A nanobody against the UPF0102 protein NOR51B_33

The surface this nanobody covered on NOR51B_33, a UPF0102 protein from Cellvibrionales, centred on a helix, flanked by loops, a strand and a shorter helix. All structures and binding effects were computed, not measured.

Target: MRSEGNQWEIKAASFLRGHGLTIIVQNFTCPFGEIDLIGDDQGVIVFVEVRKRKRSRFGNAASSVGRAKQKKIIRSAAFYLQQHGAMADTHCRFDVIAYDVGADDPDTPKWLRSAFSANAMAHGYQTQ

Starting nanobody: QVQLQESGGGLVQPGGSLRLSCAASGSKFSDYFFGWYRQDPGKGRELVALIDSDDLTFYAGSVKGRFTISRDNAKNTVYLEMSSLKPEDTAVYYCNALNFAALLSFSFFWGQGTQVTVSS

Structure prediction before any mutation:
């Protein structure tokens, strides 16, 4: 049985394919969490979080993925790479596909390339 | 750049035990996830065990219950305690560090490997 979130992930995969990404995995799950989509953009591995939400009054879709969720995505990405490509450095980025269900054109998402980075985990202890 | 040095390999009888060590130097130990991989001649490297920066672990099904990965942050060292060893565990074992602090990529660092041989 498909979850409600699965239909938005299917839409996002079609959107990304239309923009030239190869989709490697949909709904990757591991002990540390899950990743909605994993794709390849000309040799860069792209880990994609698909969001559906009301339009943000601030217009800041990158902030809608909280740090706890970012940490889980980063751990899951690390696990994926450790299982599939741990021989050499892997260029990667973390994107967000955001659908606004209340928008005039709800089928067209915002594509936030490099919405967050893996180094967010490394600075969890930093003081200013 | 982290530098990794494995030790503790050797020849052991089936059913025996070994402790592998991986000393890390040259970088902040807490910025890395660590793992142990193994490789038979002519094959690719197989993931054996992982430990993240919060001591969460993962084990390959073939070693779960027999192997234990751990880390000692004070000694900058990762361990693999291996017990109930079988001939199928014979391999070169590699320590791996994954730098998750990199801005644009995950970087993987490898030791030179240590031989584990399980035979009568």
């Amino acid at each position: 049985m498909r979850s409600e979130g699965n239909q938005w992930e299917i839409k996002a995969a079609s959107f990304l394919r239309g923009h030239g990404l190869t989709i490697i995995v949909q709904n990757f799950t591991c002990p540390f969490g899950e990743i909605d989509l994993i794709g390849d953009d000309q040799g860069v591995i792209v880990f994609v979080e698909v969001r559906k939400r009301k339009r943000s009054r601030f217009g800041n879709a990158a902030s809608s993925v909280g740090r706890a969720k970012q940490k889980k995505i980063i751990r899951s990405a690390a696990f994926y790479l450790q299982q599939h490509g741990a021989m050499a450095d892997t260029h990667c980025r973390f994107d967000v596909i955001a659908y606004d269900v209340g928008a005039d054109d709800p089928d067209t998402p915002k594509w936030l390339r490099s919405a967050f980075s893996a180094n967010a985990m490394a600075h969890g202890y930093q003081t200013q | 750049q982290v530098q990794l040095q494995e030790s503790g390999g050797g020849l052991v009888q089936p059913g025996g035990s070994l402790r592998l060590s991986c000393a890390a130097s040259g970088s902040k130990f807490s910025d890395y996830f660590f793992g142990w991989y193994r490789q038979d001649p002519g094959k690719g490297r197989e993931l054996v065990a992982l430990i993240d920066s919060d001591d969460l672990t993962f084990y390959a099904g073939s070693v779960k219950g027999r192997f234990t990965i751990s880390r000692d942050n004070a000694k900058n060292t990762v361990y693999l305690e291996m017990s109930s060893l079988k001939p199928e565990d014979t391999a070169v074992y590699y320590c791996n560090a994954l730098n998750f602090a990199a801005l644009l990529s995950f970087s993987f660092f490898w030791g030179q490997g240590t031989q584990v041989t399980v035979s009568s």

Numbering is sequential along each chain rather than by antibody convention. Mutated residues belong to the nanobody, and their contact partners to the target. Each round was built on the best design so far, the reference, and compared with it.

The first round was p.Asp54Gly/p.Leu56Met/p.Leu104Phe/p.Phe108Tyr. Asp54 had paired with Lys71 and Arg75, Leu56 touched Phe32, Leu104 made a backbone hydrogen bond with Cys92, and Phe108 lay against Leu81, Gln82 and Ala86. The set appeared to impair predicted binding and was dropped. Met56 and Phe104 added contacts, but the salt bridges vanished and Tyr108 only grazed its patch; either loss could have mattered.

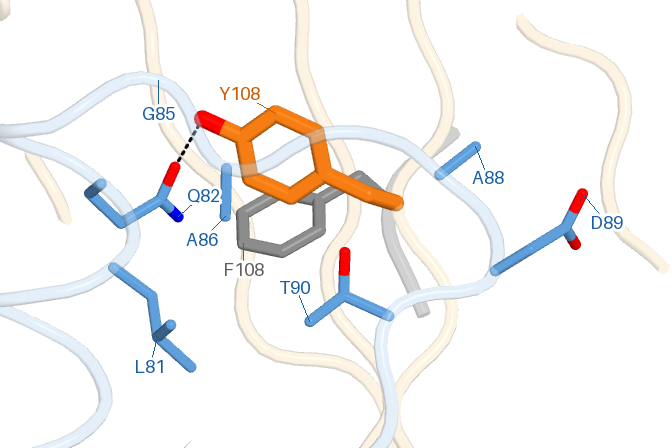
p.Phe108Tyr near target Leu81, Gln82 and Ala86, with the old side chain gray, the new orange and target residues blue. Throughout, dashed lines are the polar contacts of just the one model drawn; the text follows the consensus of the predictions, so the two can differ.

Next came p.Lys28Thr/p.Asp52Tyr/p.Phe100Met. Lys28 had no stable partner, Asp52 paired with Arg75, and Phe100 touched Met121. Predicted affinity came out ahead, making this the reference. Tyr52 lay against Phe32, Arg75, Ala78, Phe79 and Gln82, hydrogen-bonding to Gln82 and the Phe79 backbone, while Met100 reached Ile74 and Ala118. These contacts apparently outweighed losing both salt bridges to Arg75.

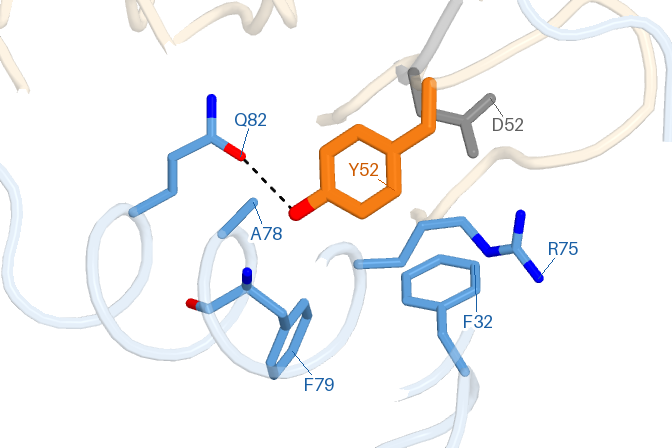
p.Asp52Tyr with target Phe32, Arg75, Phe79 and Gln82.

Round three, p.Phe34Ile/p.Tyr52Phe/p.Phe58Tyr, changed that tyrosine, along with Phe34, which skimmed Gln82, and Phe58, which covered Pro31, Phe32 and Phe79. The computed effect was unfavorable. Tyr58 kept its partners, but Phe52, lacking a hydroxyl, lost both hydrogen bonds and held only Phe32 and Arg75, the likeliest cause.

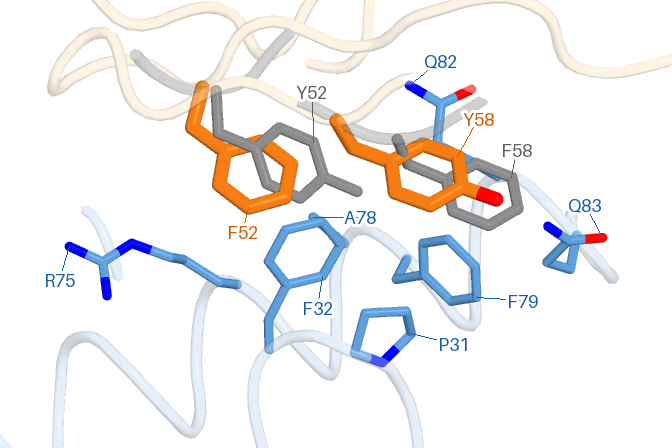
p.Tyr52Phe/p.Phe58Tyr with target Pro31, Phe32, Phe79 and Gln82.

In p.Ser105Leu, the CDR3 serine being replaced had touched His91. The mutation appeared to improve predicted binding and joined the reference. Leucine spanned Asp89, Thr90 and His91, probably burying more of the strand, and the nanobody's framework gained contacts with Gln83 and Met87.

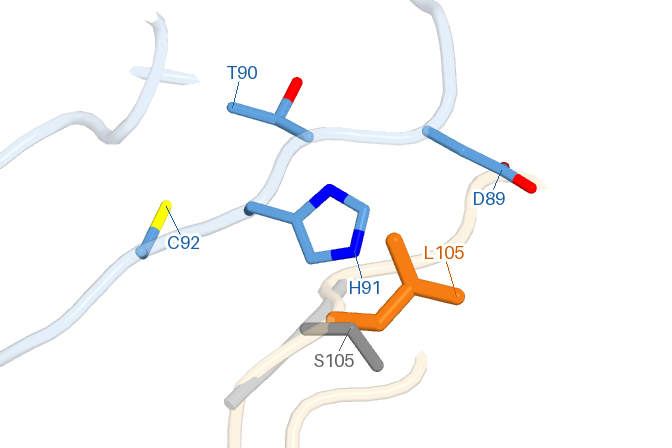
p.Ser105Leu with target Asp89, Thr90 and His91.

Round five was p.Phe33Tyr/p.Leu50Pro/p.Ala102Lys/p.Ser107Gly. Phe33 had rested on Ala78 and Leu50 on Phe79 and Gln82, while Ala102 and Ser107 brushed Asn119 and Asp89, respectively. Modelled affinity fell behind the reference. Pro50 lost Gln82, and a proline may also have strained the nanobody's strand; the other three kept their partners.

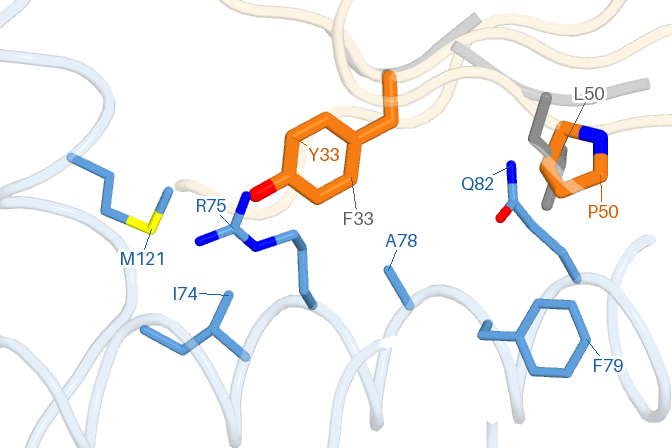
p.Phe33Tyr/p.Leu50Pro with target Ala78, Phe79 and Gln82.

Then p.Phe108Val replaced a ring that lay among Leu81, Gln82, Met87 and Ala88, with its backbone bonded to Asp89. The predicted effect was strongly unfavorable. Valine hardly reached the patch, the backbone bond went, and the nanobody's Tyr37 lost Gln82 and Met87. The ring seemed to support the neighbouring framework contacts as well as its own.

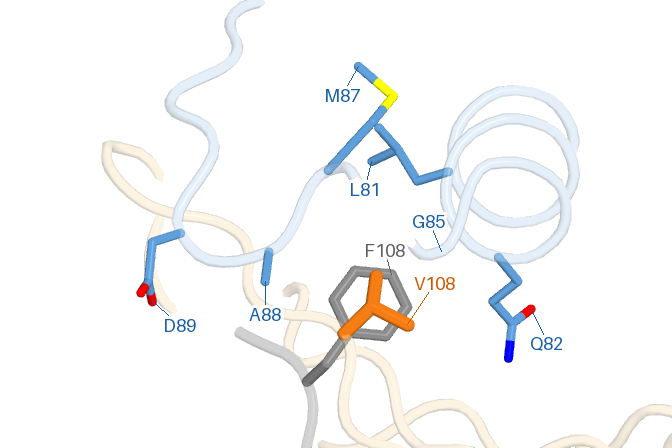
p.Phe108Val with target Leu81, Gln82, Met87 and Ala88.

Round seven was p.Tyr52Phe/p.Leu56Ile/p.Phe106Tyr. Tyr52 had its two hydrogen bonds, Leu56 touched Phe32 and Arg75, and Phe106 sat among Leu81, Cys92, Phe94 and Ala118, backbone-bonded to Thr90. Predicted binding appeared severely impaired. The pose shifted, position 52 lost its bonds, and Tyr106 gave up Phe94, Ala118 and the backbone bond. A hydroxyl probably suited that greasy pocket poorly, though its share of the damage was not isolated.

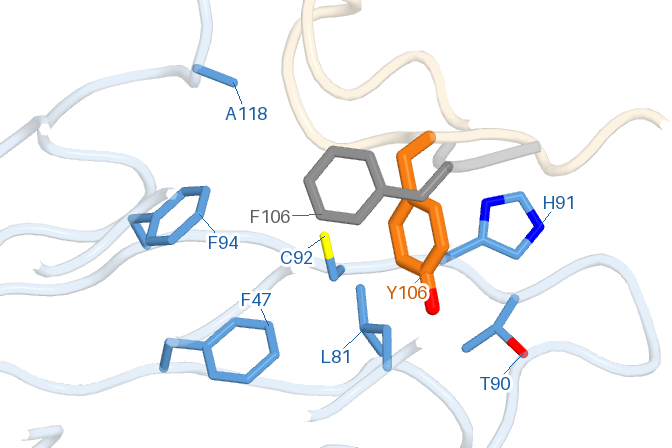
p.Phe106Tyr with target Leu81, Cys92 and Phe94.

On its own, p.Phe58Tyr revisited the ring over Pro31, Phe32 and Phe79. Predicted affinity came out about even, and the reference stood. Tyrosine traded Pro31 for a hydrogen bond to Gln83, suggesting it had not caused the loss in round three.

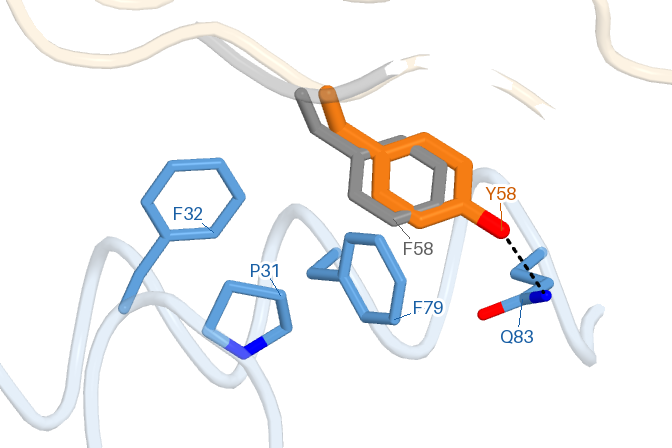
p.Phe58Tyr with target Pro31, Phe32, Phe79 and Gln83.

With p.Leu104Arg, the original leucine had engaged Cys92 through its backbone. The computed effect was roughly neutral, and the mutation was not kept. Arginine preserved that bond and added one to Ser114, perhaps too exposed to pay off against water.

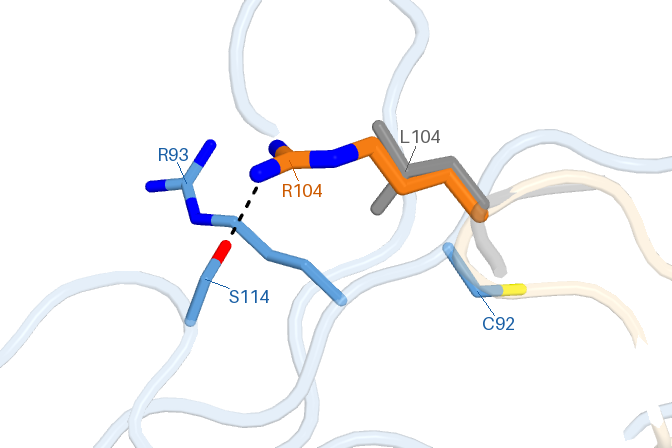
p.Leu104Arg with target Cys92 and Ser114.

Round ten, p.Tyr52Gly/p.Asn96Leu/p.Ser107Tyr/p.Phe108Val, replaced the two rings flanking Gln82, plus Asn96 and Ser107, which skimmed Gln82 and Asp89, respectively. It appeared to impair predicted binding severely. The nanobody could not be placed reliably, so new contacts could not be read; removing both rings was a plausible cause.

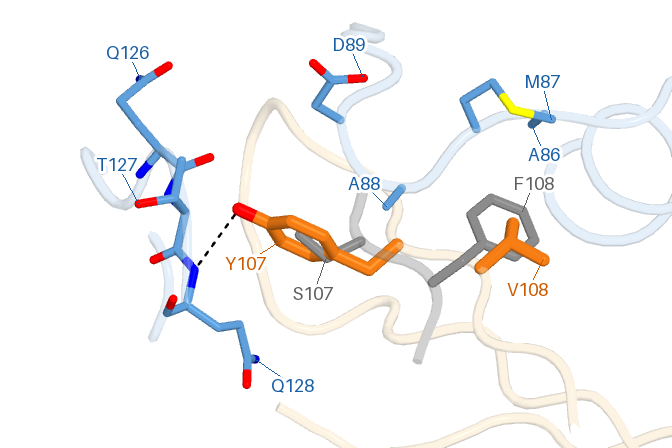
p.Ser107Tyr/p.Phe108Val with target Met87, Ala88 and Asp89.

Next was p.Leu50Asn/p.Ala101Thr/p.Leu103Thr/p.Phe108Met. Leu50 had touched Phe79 and Gln82, Phe108 filled the Leu81 patch, and Ala101 and Leu103 lay loosely near Asn119. Modelled affinity came out far behind. Asn50 bonded to Gln82 but left Phe79, and Met108 retained only Gln82. As with valine, a nonpolar side chain at 108 seemed no substitute for the ring.

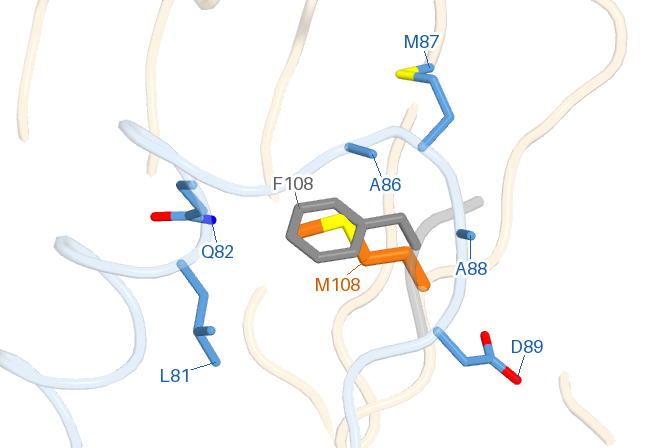
p.Phe108Met with target Leu81, Gln82 and Met87.

The single mutation p.Leu103Gly removed a side chain that only brushed Cys92, Ser117 and Asn119. It was predicted to be about neutral and was not retained. Glycine made a backbone hydrogen bond to Asn119, and the leucine had apparently contributed little.

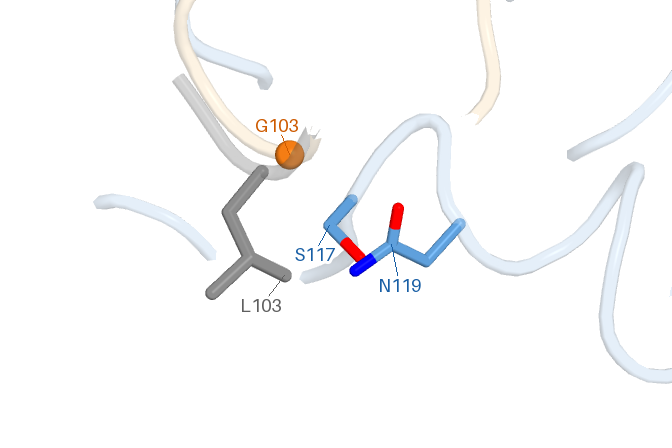
p.Leu103Gly with target Ser117 and Asn119.

Round thirteen was p.Ser53Pro/p.Leu103Gly/p.Leu104Arg/p.Ser107Arg. Ser53 had no stable partner, Leu103 made glancing contacts, Leu104 held the Cys92 backbone, and Ser107 skimmed Asp89. The combination appeared to improve predicted binding and became the reference. Pro53 met Met121, and Arg107 formed a salt bridge with Asp89. Since the other two mutations had each been neutral alone, these were the likelier contributors, though neither was tested singly.

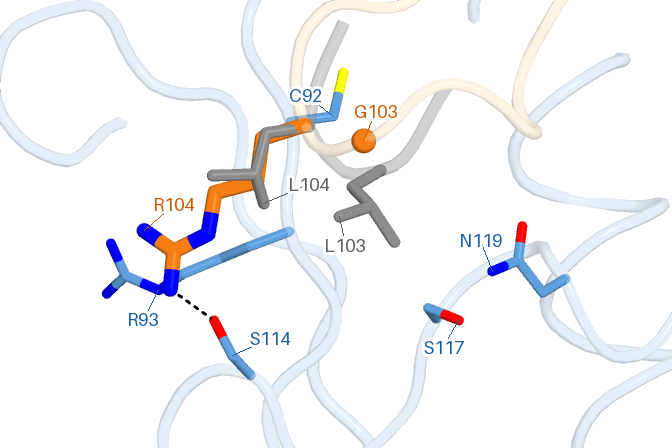
p.Leu103Gly/p.Leu104Arg with target Cys92, Ser114 and Asn119.

Then came p.Leu56Val/p.Phe106Lys/p.Phe108Tyr. Leu56 had touched Phe32 and Arg75, Phe106 occupied the Phe94 pocket, and Phe108 lay between Leu81 and Met87. Computed affinity trailed the reference. Val56 kept its partners and Tyr108 made ample contact, but Lys106 left the pocket to pair with Asp89, and the backbone bonds to Thr90 and Cys92 disappeared. A salt bridge probably could not repay that loss.

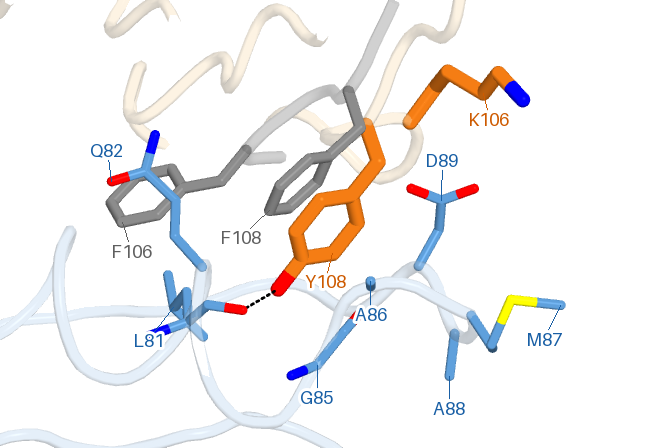
p.Phe106Lys/p.Phe108Tyr with target Leu81, Gly85 and Asp89.

In p.Asp31Gln/p.Tyr52Leu/p.Leu56Tyr, Asp31 had touched Ala122, while Tyr52 and Leu56 shared Phe32 and Arg75. The predicted effect was strongly unfavorable. Gln31 loosened, Tyr56 kept only Phe32, and Leu52 kept only Arg75, without hydrogen bonds. Losing the tyrosine at 52 was again the leading suspect.

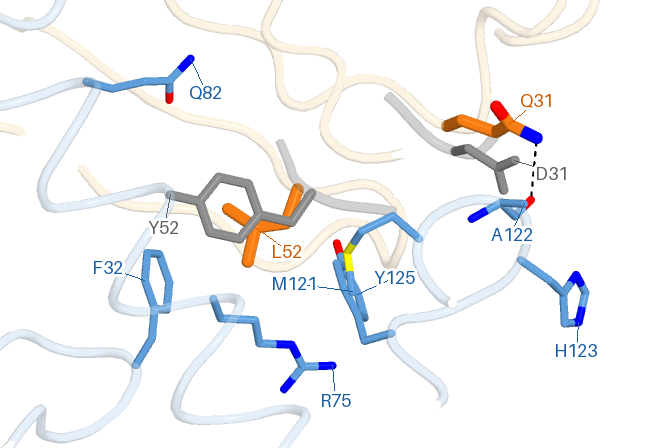
p.Asp31Gln/p.Tyr52Leu with target Arg75, Gln82 and Ala122.

Round sixteen was p.Asp31Arg/p.Leu50His/p.Thr57Tyr. Asp31 had rested on Ala122, Leu50 on Phe79 and Gln82, and Thr57 grazed Phe32. It appeared to weaken predicted binding. All three kept their partners and His50 even bonded to Gln82, although the nanobody's Tyr52 stopped packing against it. The contacts offered no clear explanation.

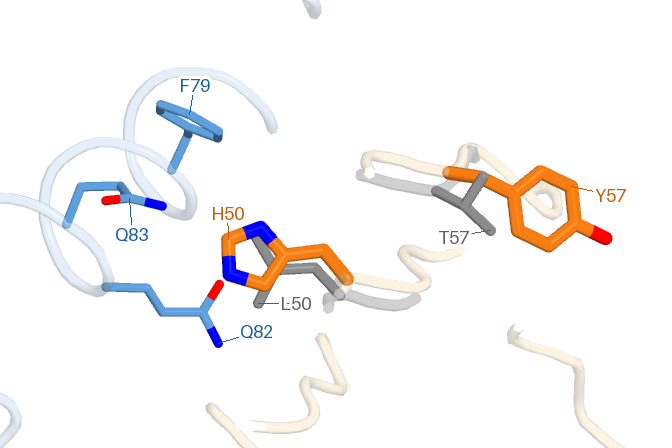
p.Leu50His/p.Thr57Tyr with target Phe79 and Gln82.

With p.Leu98Pro/p.Met100Tyr/p.Arg104Glu, Leu98 had touched Ala78 and Gln82, Met100 touched Ile74, Ala78 and Ala118, and Arg104 held the Cys92 backbone. Modelled affinity came out behind. Pro98 lost Ala78, and Glu104 kept the bond. Tyr100 reached Cys92 and Phe94 while the nanobody's Phe106 lost both, suggesting that two rings competed for one pocket.

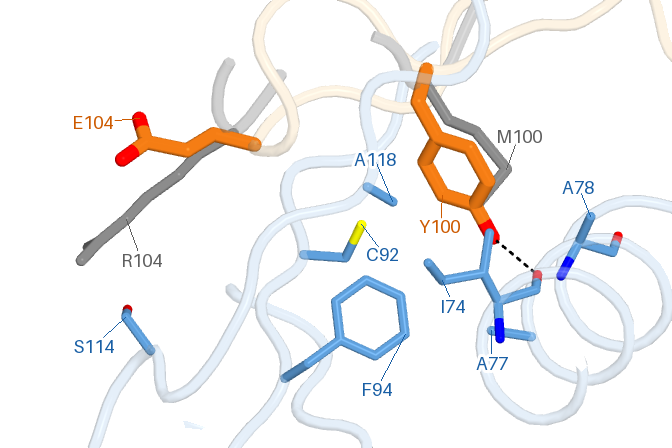
p.Met100Tyr/p.Arg104Glu with target Ile74, Cys92 and Phe94.

Round eighteen, p.Arg104Ser/p.Leu105Val/p.Phe106Ile, altered the stretch in which Arg104 bonded to Cys92, Leu105 covered Asp89 through His91, and Phe106 reached Phe94. The computed effect was unfavorable. The backbone bonds survived, but Val105 lost Thr90 and Ile106 lost Phe94, so the smaller side chains probably left the surface underfilled.

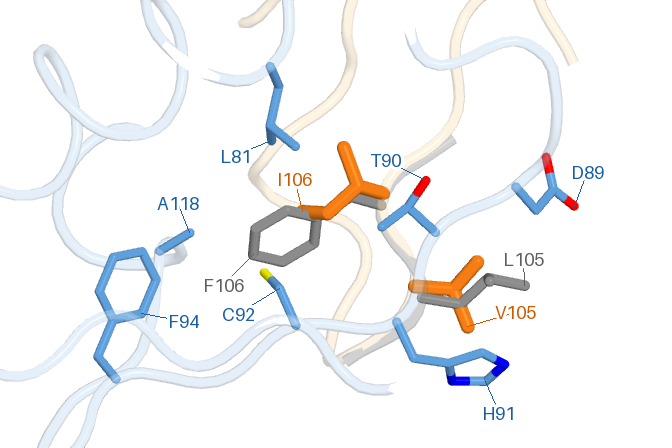
p.Leu105Val/p.Phe106Ile with target Thr90, His91 and Phe94.

The best design was therefore that of round thirteen, carrying p.Lys28Thr/p.Asp52Tyr/p.Ser53Pro/p.Phe100Met/p.Leu103Gly/p.Leu104Arg/p.Ser105Leu/p.Ser107Arg. It was predicted to bind far better than the start, with a confidently modelled interface.

Final nanobody: QVQLQESGGGLVQPGGSLRLSCAASGSTFSDYFFGWYRQDPGKGRELVALIYPDDLTFYAGSVKGRFTISRDNAKNTVYLEMSSLKPEDTAVYYCNALNMAAGRLFRFFWGQGTQVTVSS

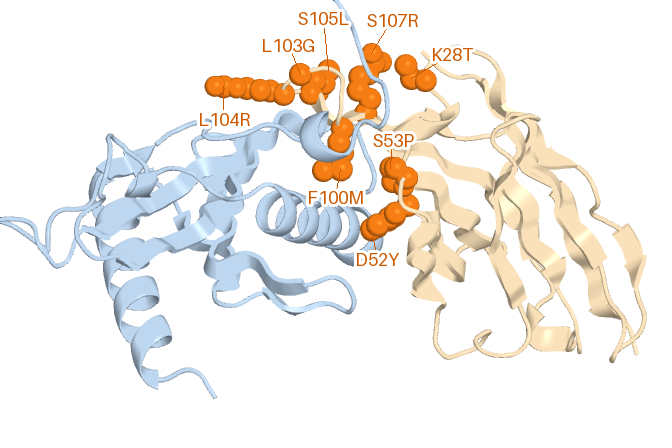
The final complex, target pale blue and nanobody pale orange, with side chains that differ from the start as orange spheres.

The predictions favored three aromatic anchors on the nanobody: Tyr52, with its ring and hydroxyl against the target's central helix; Phe106 in the pocket of Leu81, Cys92 and Phe94; and Phe108 between Leu81 and Met87. They also favored backbone pairing with the target's strand, covered by a leucine at 105. Leucine at 50, proline at 53, methionine at 100 and arginine at 107 facing Asp89 were supported only in combinations, while 58, 103 and 104 tolerated the single substitutions tried. The changes to avoid were shrinking an anchor, removing the hydroxyl at 52, putting a polar group at 106, and crowding its pocket with a second ring.